The target is the pleckstrin homology domain-containing protein 1-like from Viridiplantae.

Target sequence: MDAILRALGSGADPEDYAGLEFWSDPERVGWLTKQGEYIKTWRRRWFVLKQGKLLWFKESTVSRTSIPRGVIQVGHCLTVKGAEDTLNKPFSFEISTSDGCTMYFIADSDKEKEEWINSIGRCIVQHSRSVTDSEVVDYDSRP

Starting nanobody, numbered sequentially along the chain: EVQLVESGGGLVQAGGSLRLSCVASGIDISDDELAWYRQPPGNERDWVATIDGDETAYADSVKGRFTVSRDNAKNTLYLQMNSLEPEDTATYYCWDEDNAIWGQGTLVTVSS

Modelled complex:
């Protein structure tokens, strides 16, 4: 993965999610509190993970006409991990990108944080290299 | 109909100044996080400046030269651009983060 690939963020061009039916059958949805990329205020956003994209919206009622506030191409991300030590905030986690940015999030609970980390982690592995189903690295515990 | 309309672009010599305006219609932008982006010819769109309430942030390449501001009575976002350089040549777009709306863009050309 080359560091010149953009992971995107706020202000995403509609082209960055063209053809994605983010309103239908998402892999994970839920509220997270995200730090602004430029002005570091914390805002609550509705997140949708689907087909290697993590999109966020002002409201949870997401339809085909909804316009995302931003989009992350998860295949251009390097890591997802807890950030409680870094931020000194419970339930926090971070996503780092190949273009050198780190984005910070706060979940509503430790369980939600872990589930988001696991979902995003699987997505990073699945979309950052061409893997088959038999080669997918599973971040969840399995019996 | 909701839209953002930029204006104030033009051709200036290096060292000159321009003030860009972005007028909103159909929505009230008074409490919104607003931003300016620019797209140099043949290049990707780059972030320039953001304003949210009383806080502002700037890209390193424009700090000290550009000032973002708003006039809530006129529902308008501004970008004052001073000490312009040829590298500032681009189409400038305004962005409303809260409503996820782009303007159409206004062209700024800075000649040497």
């Amino acid at each position: 993965m080359d560091a010149i690939l953009r992971a995107l963020g706020s202000g995403a061009d509609p082209e960055d999610y063209a053809g994605l039916e983010f309103w239908s059958d998402p892999e994970r949805v839920g509220w997270l509190t995200k730090q602004g990329e430029y002005i570091k205020t914390w805002r609550r956003r509705w997140f949708v993970l689907k087909q290697g994209k993590l999109l966020w919206f002002k409201e949870s009622t997401v339809s085909r006409t909804s316009i995302p506030r931003g989009v992350i191409q998860v295949g251009h991300c390097l890591t997802v991990k807890g950030a409680e030590d870094t931020l000194n905030k419970p339930f926090s986690f971070e996503i780092s990108t190949s273009d050198g940015c780190t984005m910070y999030f706060i979940a509503d609970s430790d369980k939600e944080k872990e589930e988001w980390i696991n979902s995003i982690g699987r997505c990073i592995v699945q979309h950052s290299r061409s893997v088959t189903d038999s080669e997918v690295v599973d971040y969840d515990s399995r019996p | 109909e909701v839209q953002l309309v930029e204006s104030g672009g033009g051709l200036v010599q290096a060292g000159g100044s321009l003030r860009l305006s972005c007028v909103a219609s159909g929505i009230d932008i008074s409490d919104d996080e607003l931003a300016w982006y620019r797209q140099p010819p043949g290049n990707e769109r780059d972030w320039v400046a953001t304003i949210d309430g009383d806080e502002t942030a700037y890209a390193d390449s424009v700090k000290g030269r550009f000032t973002v501001s708003r006039d809530n009575a006129k529902n308008t976002l501004y970008l004052q651009m001073n000490s312009l350089e040829p590298e500032d040549t681009a189409t400038y777009y305004c962005w409303d983060e809260d409503n996820a709306i782009w303007g159409q863009g206004t062209l700024v050309t800075v000649s040497s």

Every structure and binding effect described here was computed, not measured.

As far as predicted binding went, Asp52→Leu in CDR2 was beneficial. The starting nanobody could not be placed reliably on the target, whereas this variant settled with Leu52 against Ile39, in a target loop. Leucine probably suited that hydrophobic neighbour better than a charged aspartate did. The variant became the parent, the design on which further replacements were made.

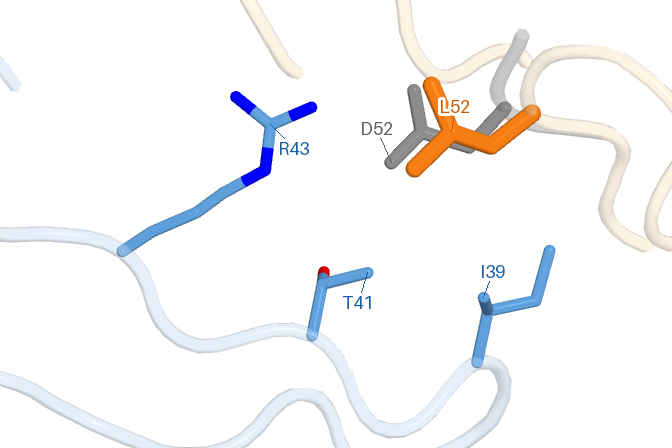
Asp52→Leu near target Ile39, Thr41 and Arg43, with the old side chain gray, the new one orange and target residues blue. Dashes in these pictures mark polar contacts in a single prediction; the text goes by what most predictions agree on, which may be fewer bonds.

The predicted outcome for Glu33→Phe in CDR1, compared with the parent, was a large loss. Glu33 had formed a salt bridge with Arg43 on a target strand, and the variant had no dependable binding position. Phenylalanine cannot supply the negative charge for that pairing, which was the likely cause.

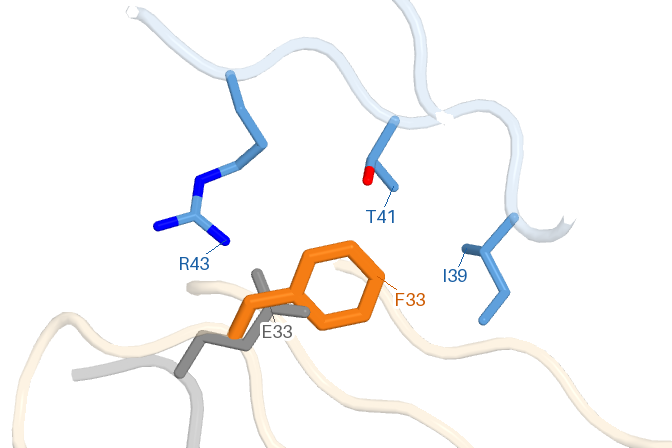
Glu33→Phe near target Ile39, Thr41 and Arg43.

With Leu52→Asn, Glu55→Arg and Thr56→Glu together in CDR2, predicted affinity worsened sharply. Leu52 and Glu55 had rested against target Ile39, while Thr56 only grazed it, and afterwards the complex was poorly defined. Returning a polar side chain to position 52 may have undone the hydrophobic contact, but the replacements could not be judged separately.

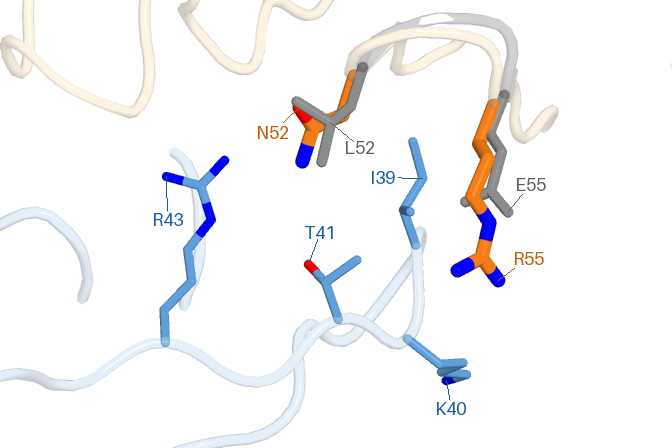
Leu52→Asn and Glu55→Arg near target Ile39, Lys40, Thr41 and Arg43.

For modelled binding, Glu55→Leu was about neutral. Both side chains lay against target Ile39, which suggested that the contact needed only a modest stretch of carbon chain, something glutamate also offers. The parent kept Glu55.

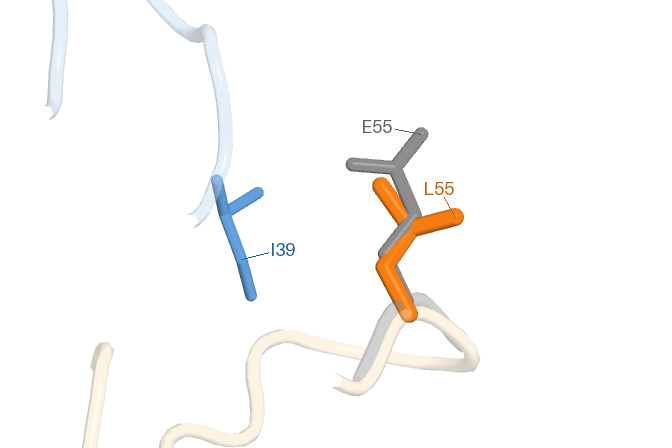
Glu55→Leu beside target Ile39.

Against the parent, Glu97→Thr in CDR3 came out as a large predicted loss. Glu97 had made a salt bridge with target Arg45 and lain along target Arg69, with a backbone hydrogen bond to it. The variant could not be positioned with any certainty. Short, branched threonine perhaps offered neither the charge nor the reach to engage these arginines.

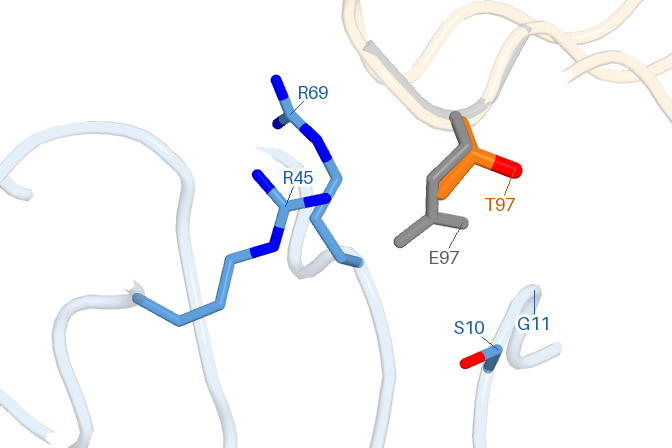
Threonine from Glu97→Thr, laid onto the parent's pose near target Ser10, Gly11, Arg45 and Arg69.

After Ala100→Phe in CDR3, computed affinity fell steeply. The alanine had nestled against target Ile67 and Arg69, but no convincing complex emerged with phenylalanine. A site that fitted a methyl group may have had no room for a ring.

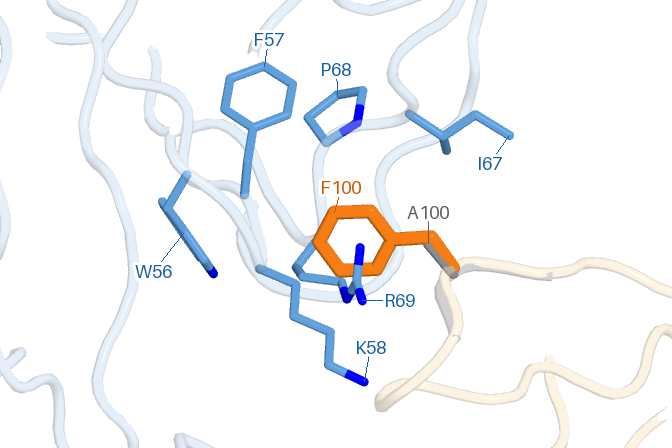
Ala100→Phe, laid onto the parent's pose near target Lys58, Ile67, Pro68 and Arg69.

In terms of predicted binding, the combination of Glu97→Trp, Asn99→Ser and Ala100→Gly was beneficial. Trp97 gave up the salt bridge but lay against target Arg45, Lys58 and Arg69, keeping the backbone hydrogen bond to Arg69. An indole ring can stack against positively charged side chains, so broad contact may have substituted for charge pairing. Asn99 had brushed target Lys58 and Arg69, whereas Ser99 and Gly100 only skimmed Ile67 and Arg69.

In the framework, binder Tyr37 shifted its hydrogen bond from the backbone of target Ser10 to that of Gly11 and came to rest against Ser10. The binder's own Arg45 gained a backbone hydrogen bond to Ser10. No single replacement could be credited, and all three passed into the new parent.

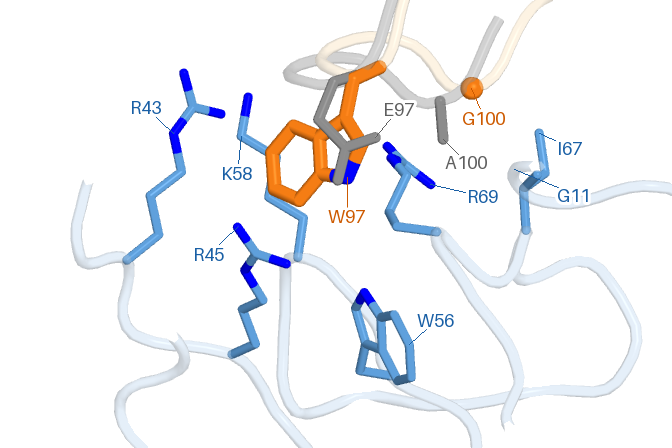
Glu97→Trp and Ala100→Gly near target Arg45, Lys58, Ile67 and Arg69.

The modelled result of Gly100→Thr, relative to this parent, was a heavy loss. Glycine had made only glancing contact with target Ile67 and Arg69, yet threonine left the binder without a settled position. Together with the phenylalanine result, this suggested that position 100 had to stay small, either to fit the target or to let CDR3 take its shape.

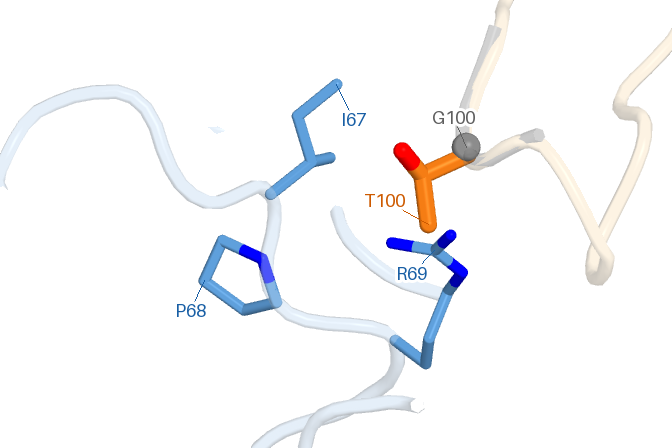
Gly100→Thr, laid onto the parent's pose near target Ile67, Pro68 and Arg69.

With Glu33→Trp, Thr50→Ile and Asp98→Asn, predicted affinity dropped greatly. In the parent, Glu33 paired with target Arg43 and Thr50 touched target Ile39. Asp98 formed salt bridges with target Arg43 and Lys58, plus a backbone hydrogen bond to Arg69. The variant's placement was uncertain. Removing both acids from a basic patch was a plausible cause, although the individual effects were not resolved.

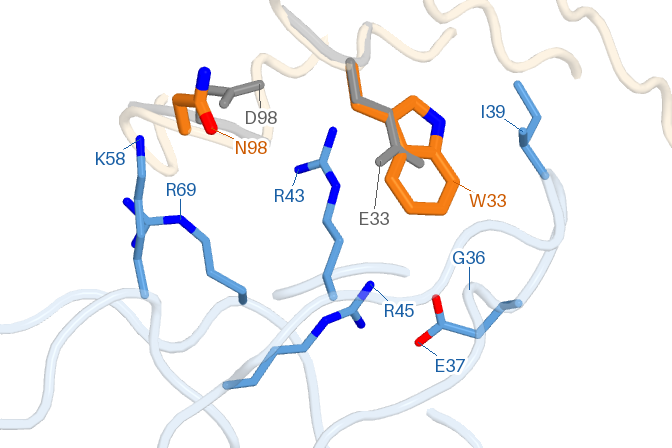
Asp98→Asn and Glu33→Trp, laid onto the parent's pose near target Arg43, Arg45, Lys58 and Arg69.

As far as computed binding went, Glu33→Leu, Ala57→Lys and Ser99→Asn were together strongly detrimental. Glu33 had been bridged to target Arg43, Ala57 had sat against target Tyr38, and Ser99 had lightly touched target Ile67 and Arg69. No reliable arrangement remained. Asn99 had been tolerated in earlier parents, so the missing acid or the long lysine seemed likelier explanations.

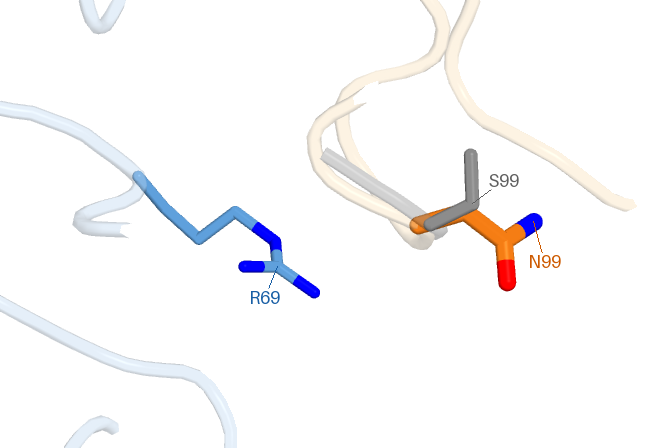
Ser99→Asn, laid onto the parent's pose near target Arg69.

The predicted outcome for Thr50→Ile, Leu52→Trp and Gly100→Asp was a large loss relative to the parent. Thr50 and Leu52 had both met target Ile39, and Gly100 had just reached Ile67 and Arg69. The variant found no clear position. Extra bulk could have crowded Ile39, or aspartate could have been too large for position 100, despite the nearby positive charge.

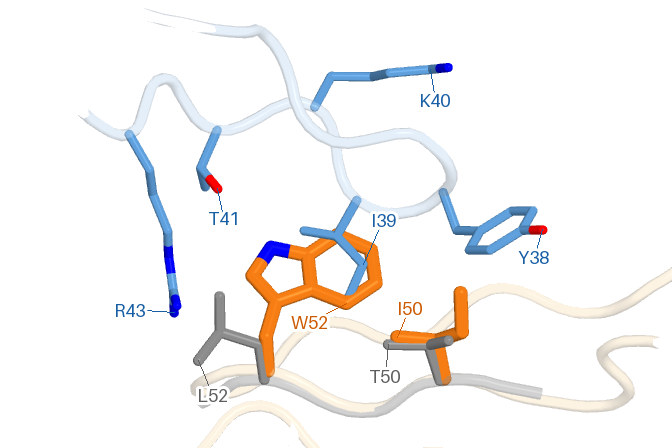
Thr50→Ile and Leu52→Trp, laid onto the parent's pose near target Tyr38, Ile39 and Thr41.

After Leu34→Met in CDR1, predicted affinity improved greatly. Neither side chain made a lasting contact with the target, and the differences appeared in the framework. Binder Trp102 gained contact with target Ala12 and a hydrogen bond to its backbone. Binder Tyr37 moved its hydrogen bond back to the backbone of target Ser10, while no longer resting against Ser10 or Gly11.

Position 34 usually points into a nanobody's core, so flexible methionine may have adjusted how the binding face was presented, though the contacts did not establish this. The variant became the parent.

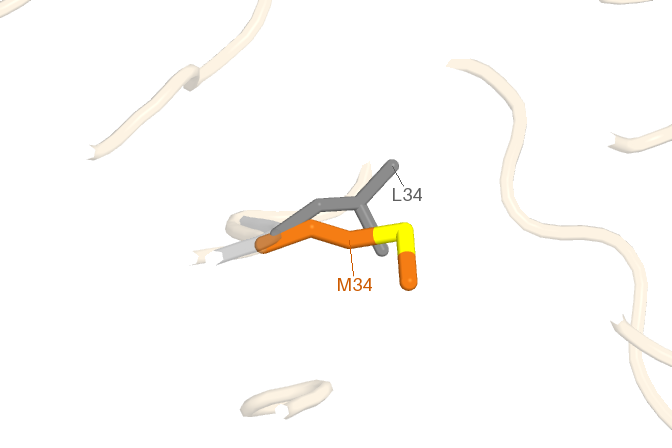
Leu34→Met, with no target residue close enough to be drawn.

For modelled binding, Glu33→Gly was highly detrimental. It removed the side chain that paired with target Arg43, and the complex became ill defined. Glycine and phenylalanine had now each fared badly as lone replacements here, pointing to the lost charge more than to crowding.

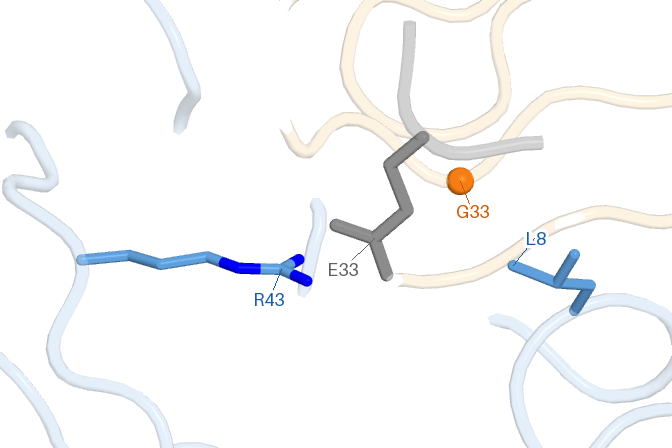
Glu33→Gly near target Leu8 and Arg43.

Compared with the parent, Glu55→Tyr gave a predicted loss. Tyrosine lay against target Ile39 as glutamate had, but binder Trp97 lost a contact that it made with target Arg43 in the parent. The ring may have nudged the binder enough to loosen CDR3.

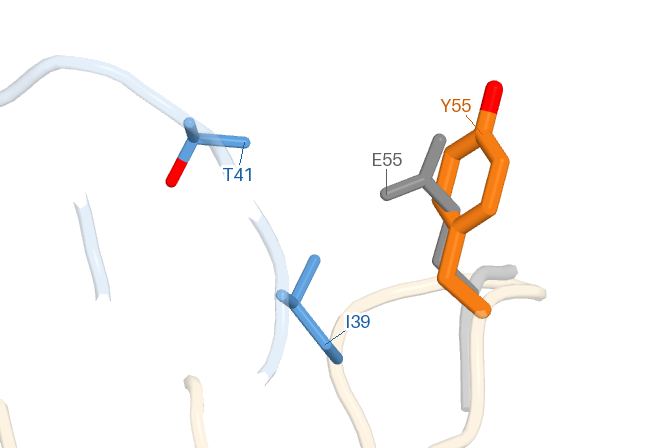
Glu55→Tyr near target Ile39 and Thr41.

With Ser99→Phe, computed affinity worsened markedly. Serine had grazed target Ile67 and Arg69, and phenylalanine grazed only Arg69. Binder Asp98 gained a salt bridge with target Arg43, but the framework suffered. Binder Glu44 stopped resting against target Arg6, and binder Arg45 lost its backbone hydrogen bond to Arg6 and its salt bridge with target Asp13. The bulky ring may have tilted the binder away from this region.

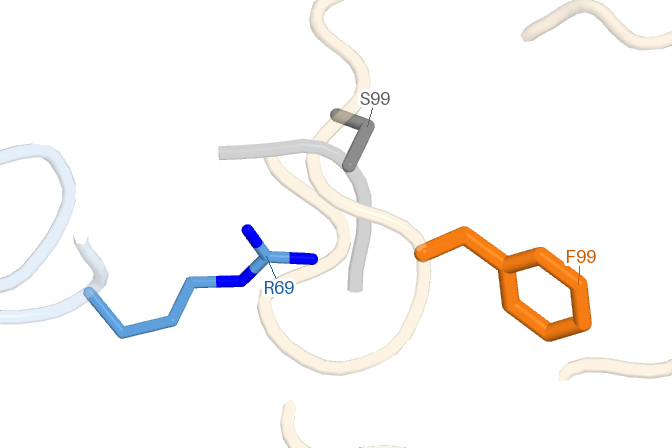
Ser99→Phe near target Arg69.

As far as predicted binding went, Glu55→Phe was detrimental. Contact with target Ile39 persisted, while binder Trp97 again parted from target Arg43. Since phenylalanine behaved like tyrosine and leucine had been neutral, aromatic bulk seemed the problem, more than the hydroxyl or the lost charge.

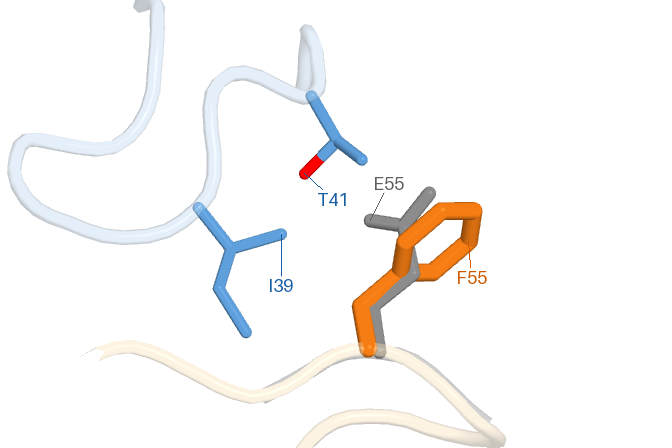
Glu55→Phe near target Ile39 and Thr41.

The best design overall carried Leu34→Met, Asp52→Leu, Glu97→Trp, Asn99→Ser and Ala100→Gly. It was predicted to bind far better than the starting nanobody, with a well-defined interface.

Final sequence: EVQLVESGGGLVQAGGSLRLSCVASGIDISDDEMAWYRQPPGNERDWVATILGDETAYADSVKGRFTVSRDNAKNTLYLQMNSLEPEDTATYYCWDWDSGIWGQGTLVTVSS

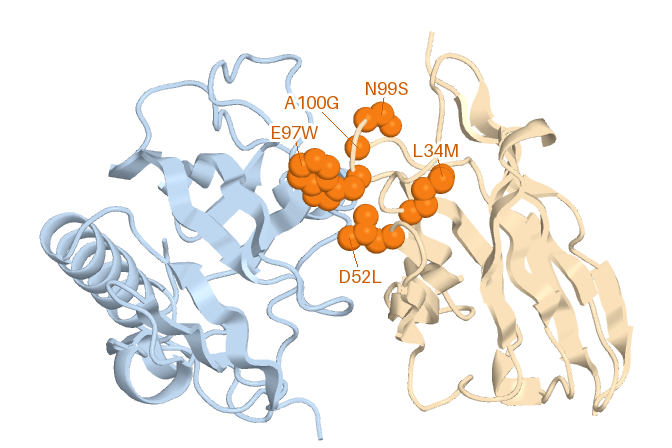
The final complex, with the target pale blue, the binder pale orange and side chains that differ from the start as orange spheres.

At the target's basic patch, the predictions favored acids alongside aromatic surface. Binder Glu33 paired with target Arg43, and Asp98 with target Lys58. Binder Trp97 lay against Arg43, Lys58 and Arg69, supported by Trp95 against target Gly11 and Arg69. Around target Ile39, they favored moderately sized side chains: Thr50, a hydrophobic Leu52, and glutamate or leucine at 55. Binder Trp47 and Ala57 covered the neighbouring Tyr38.

The framework held the target's N-terminal region. Binder Glu44 paired with target Arg6, binder Arg45 paired with target Asp13 and Asp16, and binder Tyr37 and Trp102 hydrogen-bonded to the backbone of target Ser10 and Ala12, respectively. These residues were never varied, so their importance was inferred from contacts. Methionine was favored at binder position 34, apparently for an indirect effect.

The predictions argued against removing the acid at binder position 33, shortening 97 to threonine, placing aromatic rings at 55 or 99, or putting anything larger than alanine at 100.